# Interface mutations in a minibinder against a DUF4142 protein

The target is a DUF4142 domain-containing protein from Pseudomonadaceae.

Target sequence: MMGIYKAFVASILLAVFGSLYAADTMEADDFVDEASAKGIAEIESGKLALEKSTSSDIKAFAQQMVDEHTATNERLAQIARSKNLEVADEAELMSKAKKWILQLREGESFDEAYAKNQVASHENTVQLYRRAAQDLEDPELKAFAGKTLPVLEHHWEEARQLAASHGKRD

Starting binder sequence: SELTEEQQQLVKELIAIAKEEKDEEKRDAVSEALDEFIEHGGDALELLKEGVEKMSPEPRAKAEIVLKALEASLQ

All structures and outcomes here reflect computational predictions of the interface, not laboratory measurements.

Mutant 1. The starting binder is the first working design, and its Asp35 is mutated to Glu. The aspartate, in helix 2, only grazes target Lys98, Ile101, Arg105 and Asn117. The mutant ranks lower. Glu35 hydrogen-bonds to target Asn117, but binder Ile15 loses contact with target Ala97. Since the charge is unchanged, the extra length probably fits less well.

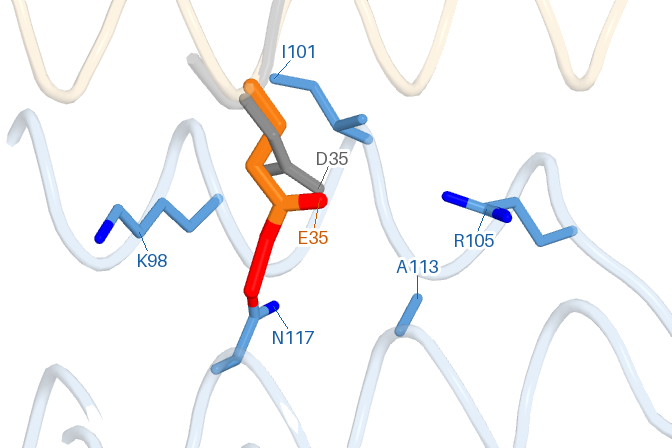
Asp35 to Glu, with the old side chain in gray, the new one in orange, and target Lys98, Ile101, Arg105, Ala113 and Asn117 in blue. Dashes in these pictures mark polar contacts in a single prediction; the text follows the consensus of the predictions, so the two can differ.

Mutant 2. Arg27 to Trp replaces a helix 2 residue that lies against target Leu104 and hydrogen-bonds to its backbone. Computed binding goes down sharply. No reliable pose emerges, so the new contacts are unknown. A rigid indole may be unable to reach the backbone as the flexible arginine does.

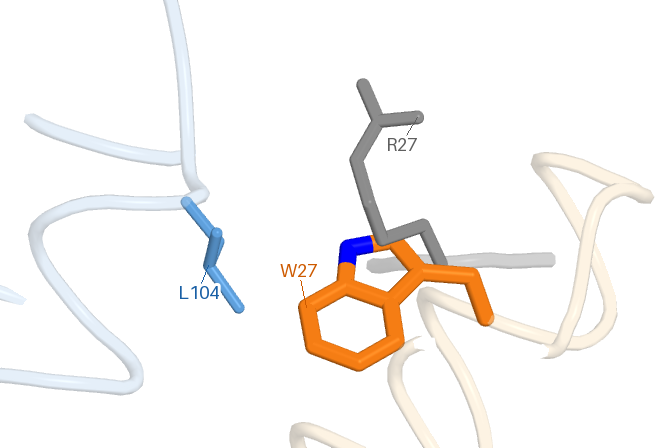
Arg27 to Trp, shown with target Leu104.

Mutant 3. Lys12 to Glu is paired with Asp35 to Glu. Lys12, in helix 1, rests on target Trp100, while Asp35 sits loosely by target Ile101 and Arg105. The pair is predicted to weaken binding greatly. Glu12 still touches Trp100, and Glu35 contacts Ile101 and forms a salt bridge with Arg105. The loss exceeds that from Glu35 alone, suggesting that a carboxylate is unwelcome beside the target's aromatic ring.

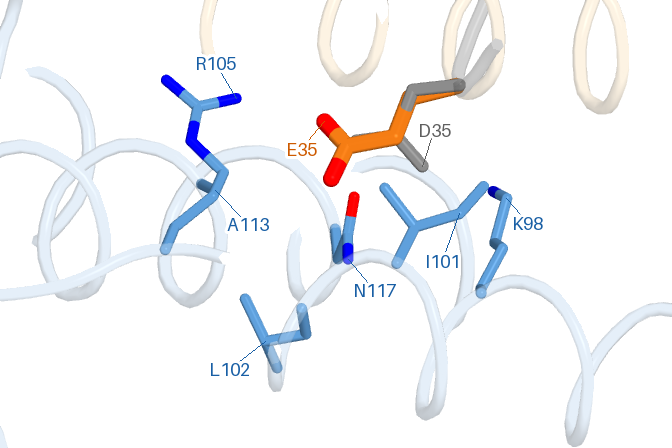
Asp35 to Glu in the double mutant, near target Lys98, Ile101, Arg105 and Asn117.

Mutant 4. Ser31 to Glu alters a small helix 2 residue that touches target Arg105. This mutant ranks far lower, and the binder cannot be placed with confidence. Although an acid could pair with the arginine, the nonpolar target residues Ile101 and Leu104 are also close, and burying a charge there is probably costly.

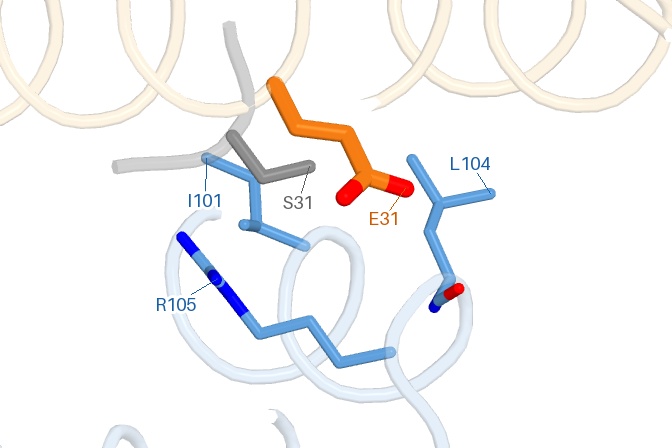
Ser31 to Glu beside target Ile101, Leu104 and Arg105.

Mutant 5. Glu32 to Trp changes a helix 2 acid that forms a salt bridge with target Lys168. Computed binding goes down. The tryptophan spreads across target Arg105, Glu112, Ala113 and Lys116, but covering this largely charged surface apparently does not make up for the lost ion pair.

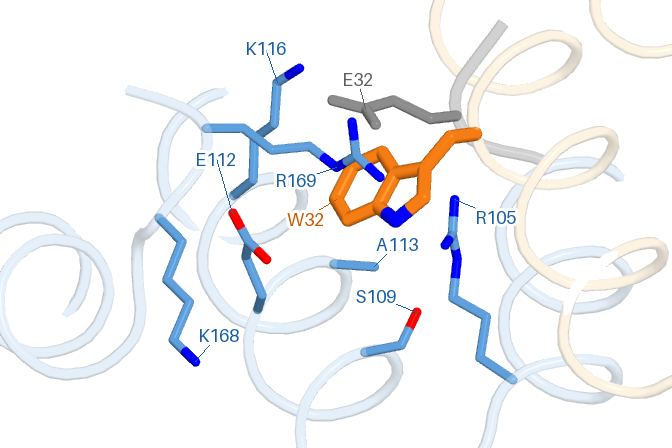
Glu32 to Trp among target residues including Arg105, Glu112, Lys116 and Lys168.

Mutant 6. Lys19 to Phe, in helix 1, accompanies Arg27 to Ile. Both original residues touch target Leu104, and the arginine also bonds to its backbone. The combination ranks lower. Both new side chains contact Leu104, and Phe19 reaches target Trp100. Binder Asp35 gains a salt bridge to target Arg105, while binder Ile38 leaves target Ala97. The missing backbone hydrogen bond may outweigh the added packing, though neither mutation is tested alone.

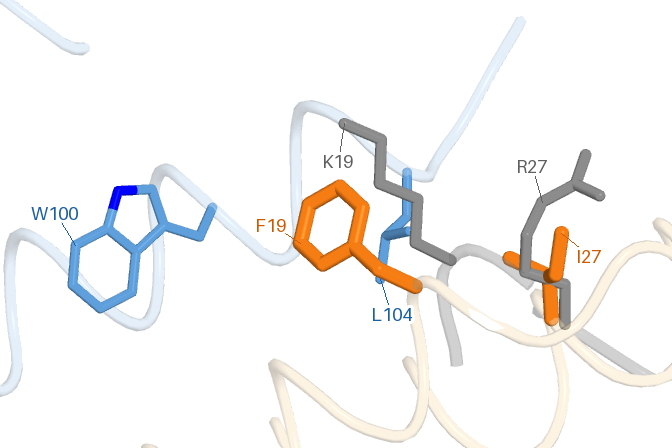
Lys19 to Phe and Arg27 to Ile, with target Trp100 and Leu104.

Mutant 7. Ser31 to Val puts a branched, nonpolar side chain where serine meets target Arg105. The mutation is predicted to weaken binding. Val31 touches target Leu104 and Arg105, and binder Glu32 and Asp35 both pair with that arginine. However, binder Arg27 loses its hold on Leu104, and binder Asp28 its hydrogen bond to target Ser109. Valine branches close to the backbone, which may sit awkwardly in this helix.

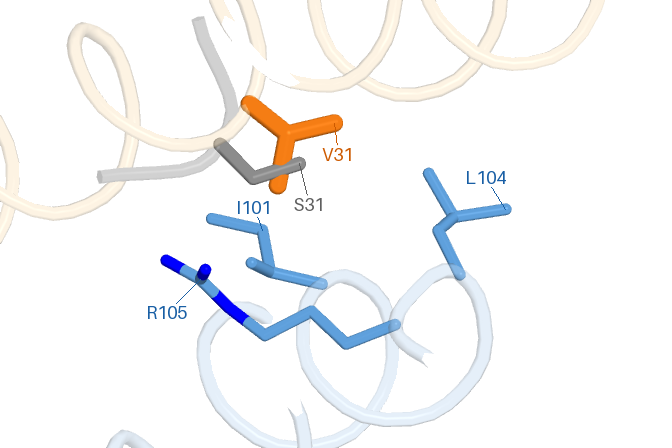
Ser31 to Val next to target Ile101, Leu104 and Arg105.

Mutant 8. Ser31 to Leu and Leu34 to Met change helix 2 residues that contact target Arg105 and Ile101, respectively. Computed binding goes up, and this mutant becomes the working design. Leu31 lies against target Ile101 and Leu104, while Met34 only skims Ile101. Binder Ala16 replaces Lys12 against target Trp100, Asp35 settles onto Ile101, Arg27 releases Leu104, and Glu32 approaches the like-charged target Glu112. Leucine's reach into the nonpolar patch is a plausible cause, but its effect cannot be separated from that of Met34.

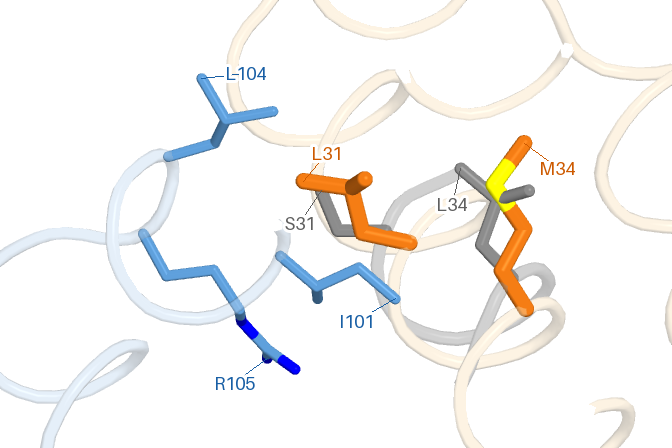
Ser31 to Leu and Leu34 to Met, with target Ile101, Leu104 and Arg105.

Mutant 9. Asp35 to Glu is made in the new working design, where the aspartate rests against target Ile101. The result ranks far lower. Glu35 keeps that contact, but binder Ile15 loses target Ala97, Lys12 takes over from Ala16 at target Trp100, and Leu31 meets target Arg105. As in mutant 1, the longer acid may disturb the seating of helix 1.

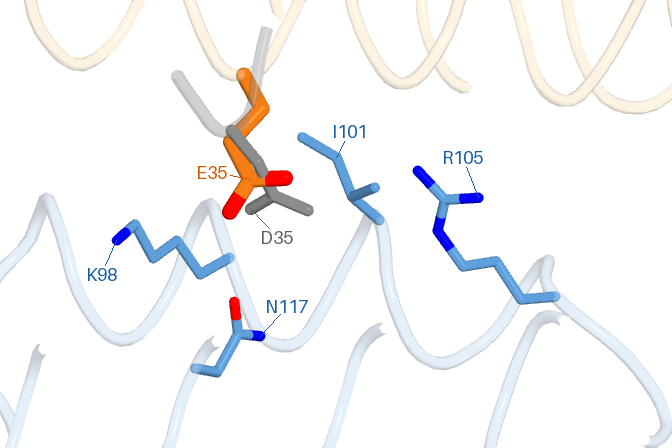
Asp35 to Glu among target Lys98, Ile101, Arg105 and Asn117.

Mutant 10. Asp35 to Gln swaps the acid touching target Ile101 for a longer, neutral amide. Computed binding drops steeply, and the prediction yields no dependable arrangement of the complex. Both the added length and the loss of charge near target Lys98 and Arg105 may contribute.

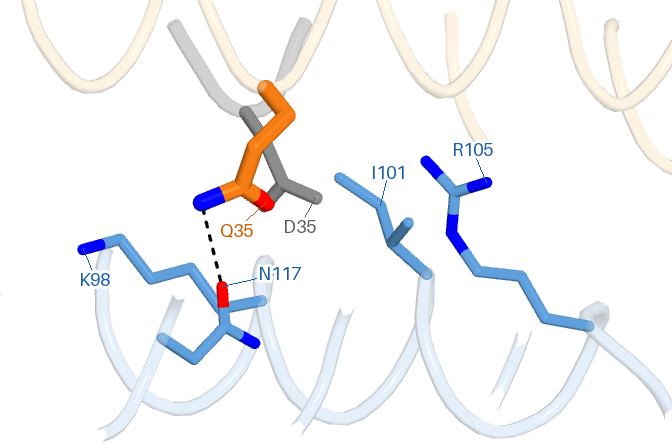
Asp35 to Gln, shown with target Lys98, Ile101, Arg105 and Asn117.

Mutant 11. Asp35 to Ser shortens and neutralizes the same neighbor of target Ile101. It is predicted to weaken binding substantially. Ser35 makes only marginal contact with target Lys98, Ile101 and Asn117. Binder Glu32 turns from target Lys168 and Glu112 to Arg105, and binder Ala16 leaves target Trp100. Being small is apparently not enough here without the carboxylate.

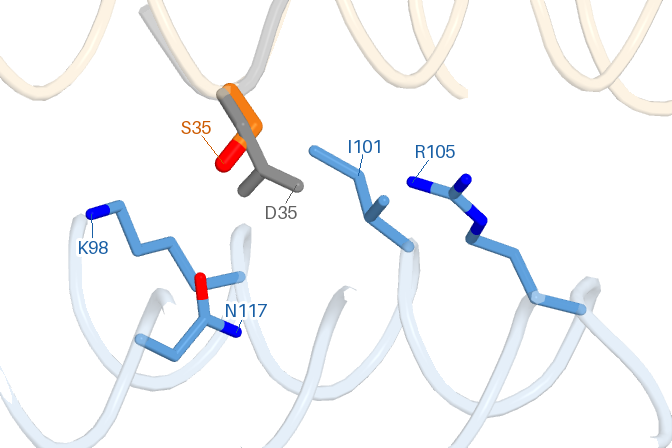
Asp35 to Ser near target Lys98, Ile101, Arg105 and Asn117.

Mutant 12. Glu32 to Asp shortens an acid that pairs with target Lys168 but also lies close to target Glu112. The mutant ranks higher and is carried forward as the working design. Asp32 forms salt bridges with target Arg105 and Arg169, binder Asp35 also pairs with Arg105, and Leu31 touches it. Elsewhere, binder Lys12 displaces Ala16 at target Trp100, and Glu39 leaves target Ala120. The shorter acid probably escapes repulsion from Glu112 while helping to hold Arg105 in place.

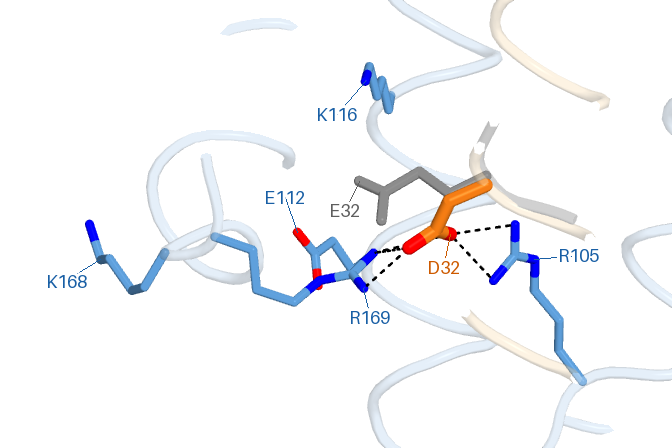
Glu32 to Asp, with target Arg105, Glu112, Lys116, Lys168 and Arg169.

Mutant 13. Asp35 to Glu now lengthens a residue that both touches target Ile101 and pairs with target Arg105. Computed binding goes down. Glu35 retains both interactions, so the contacts do not explain the loss, although it agrees with the earlier glutamate mutants at this position.

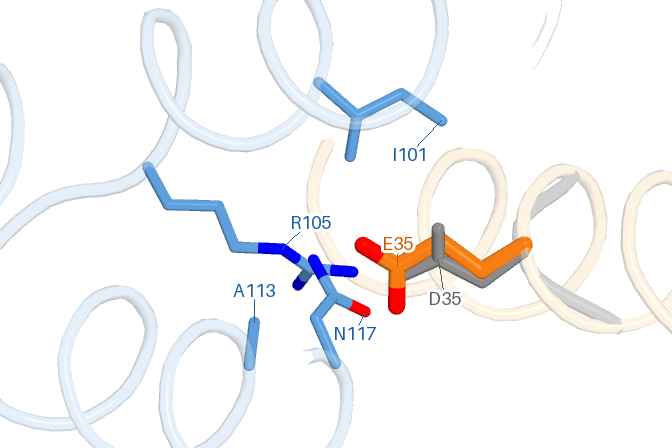
Asp35 to Glu, with the old binder overlaid on the new pose, near target Ile101, Arg105, Ala113 and Asn117.

Mutant 14. Asp35 to Gln is combined with Ile38 to Val. Asp35 engages target Ile101 and Arg105, and Ile38, a turn further along helix 2, rests on target Met94 and Lys98. Together they rank much lower. Gln35 hydrogen-bonds to target Asn117, Val38 contacts target Ala97, and binder Glu39 meets Lys98. In helix 1, Gln8 loses Met94 and Ile15 loses Ala97. The missing salt bridge and reduced packing may both matter, in unknown proportions.

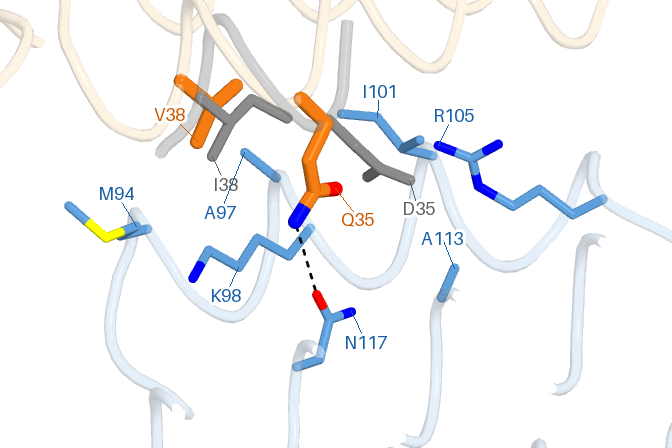
Asp35 to Gln and Ile38 to Val, with target residues including Met94, Ala97, Lys98, Arg105 and Asn117.

Mutant 15. Asp32 to Asn exchanges the acid paired with target Arg105 and Arg169 for an amide of similar size. This is predicted to weaken binding. Asn32 makes only a hydrogen bond to Arg105. With the shape nearly unchanged, the comparison suggests that the negative charge itself matters.

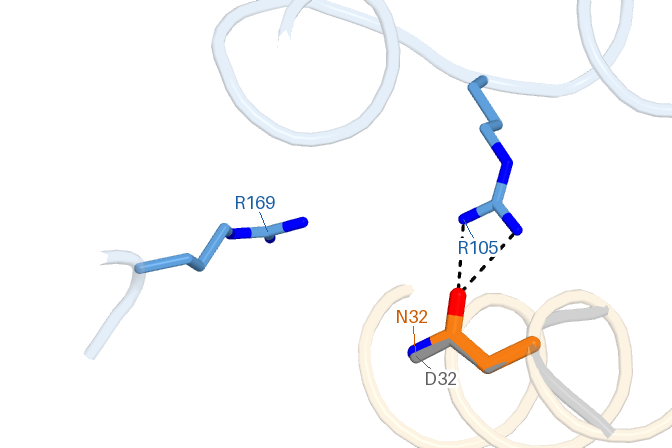
Asp32 to Asn beside target Arg105 and Arg169.

Mutant 16. Leu31 to Gln and Glu36 to Tyr both lie in helix 2. The leucine contacts target Ile101, Leu104 and Arg105, and the glutamate forms a salt bridge with target Lys116. Computed binding goes down by a wide margin, leaving no trustworthy pose to inspect. A polar amide on the nonpolar patch, the loss of the ion pair, or both could be responsible.

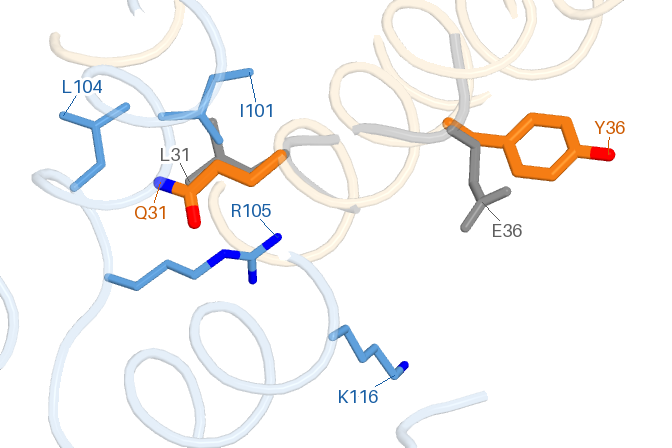
Leu31 to Gln and Glu36 to Tyr, with target Ile101, Leu104, Arg105 and Lys116.

Mutant 17. Lys12 to Val replaces the long, charged helix 1 residue lying on target Trp100. The mutant ranks far higher and becomes the working design. Val12 keeps the Trp100 contact and adds target Leu93, which binder Gln8 gives up. A compact hydrocarbon probably suits this nonpolar surface better than either lysine or the glutamate of mutant 3.

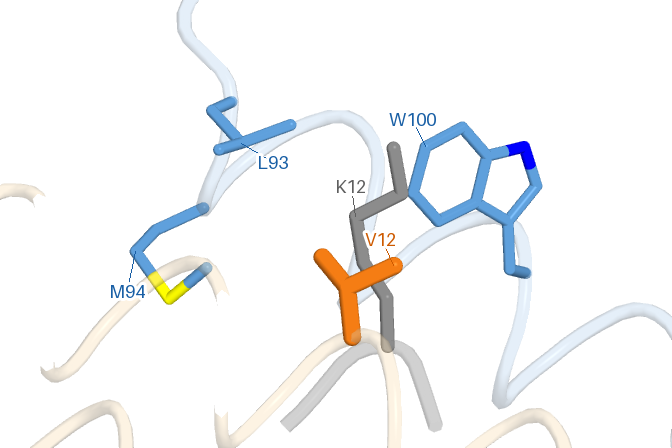
Lys12 to Val near target Leu93, Met94 and Trp100.

The best design overall is mutant 17, which carries Lys12 to Val, Ser31 to Leu, Glu32 to Asp and Leu34 to Met. It ranks far higher than the starting binder, and its interface is predicted with confidence.

Final binder sequence: SELTEEQQQLVVELIAIAKEEKDEEKRDAVLDAMDEFIEHGGDALELLKEGVEKMSPEPRAKAEIVLKALEASLQ

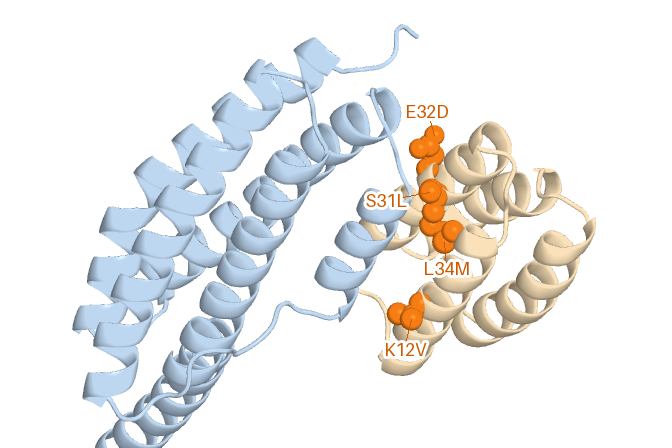
The final complex, with the target in pale blue, the binder in pale orange, and side chains that differ from the start as orange spheres.

The predictions favor a binder that covers the nonpolar face of the target helix running from Leu93 to Leu104. In binder helix 1, Val12 meets target Leu93 and Trp100, Ile15 spans Ala97, Trp100 and Ile101, Gln8 and Val11 touch Met94, and Lys19 lies along Leu104. In helix 2, Leu31 covers target Ile101, Leu104 and Arg105, and Ile38 rests on Met94 and Lys98. A compact nonpolar residue is preferred at position 12, and leucine does best at 31, although it is only assessed alongside Met34.

Next to that face, the predictions favor acids directed at the target's basic residues. Binder Asp28, Asp32 and Asp35 converge on target Arg105, Asp28 also bonds to target Ser109, Asp35 also pairs with target Lys98, and Glu36 pairs with target Lys116. Length appears to count along with charge, since aspartate outranks glutamate at both 32 and 35.

The computed rankings argue against neutral residues at binder positions 32 and 35, glutamate at 12 or 31, valine at 31, and tryptophan in place of Arg27. They also give no reason to add aromatic bulk merely for more contact, since the mutants carrying Trp32 or Phe19 both rank lower.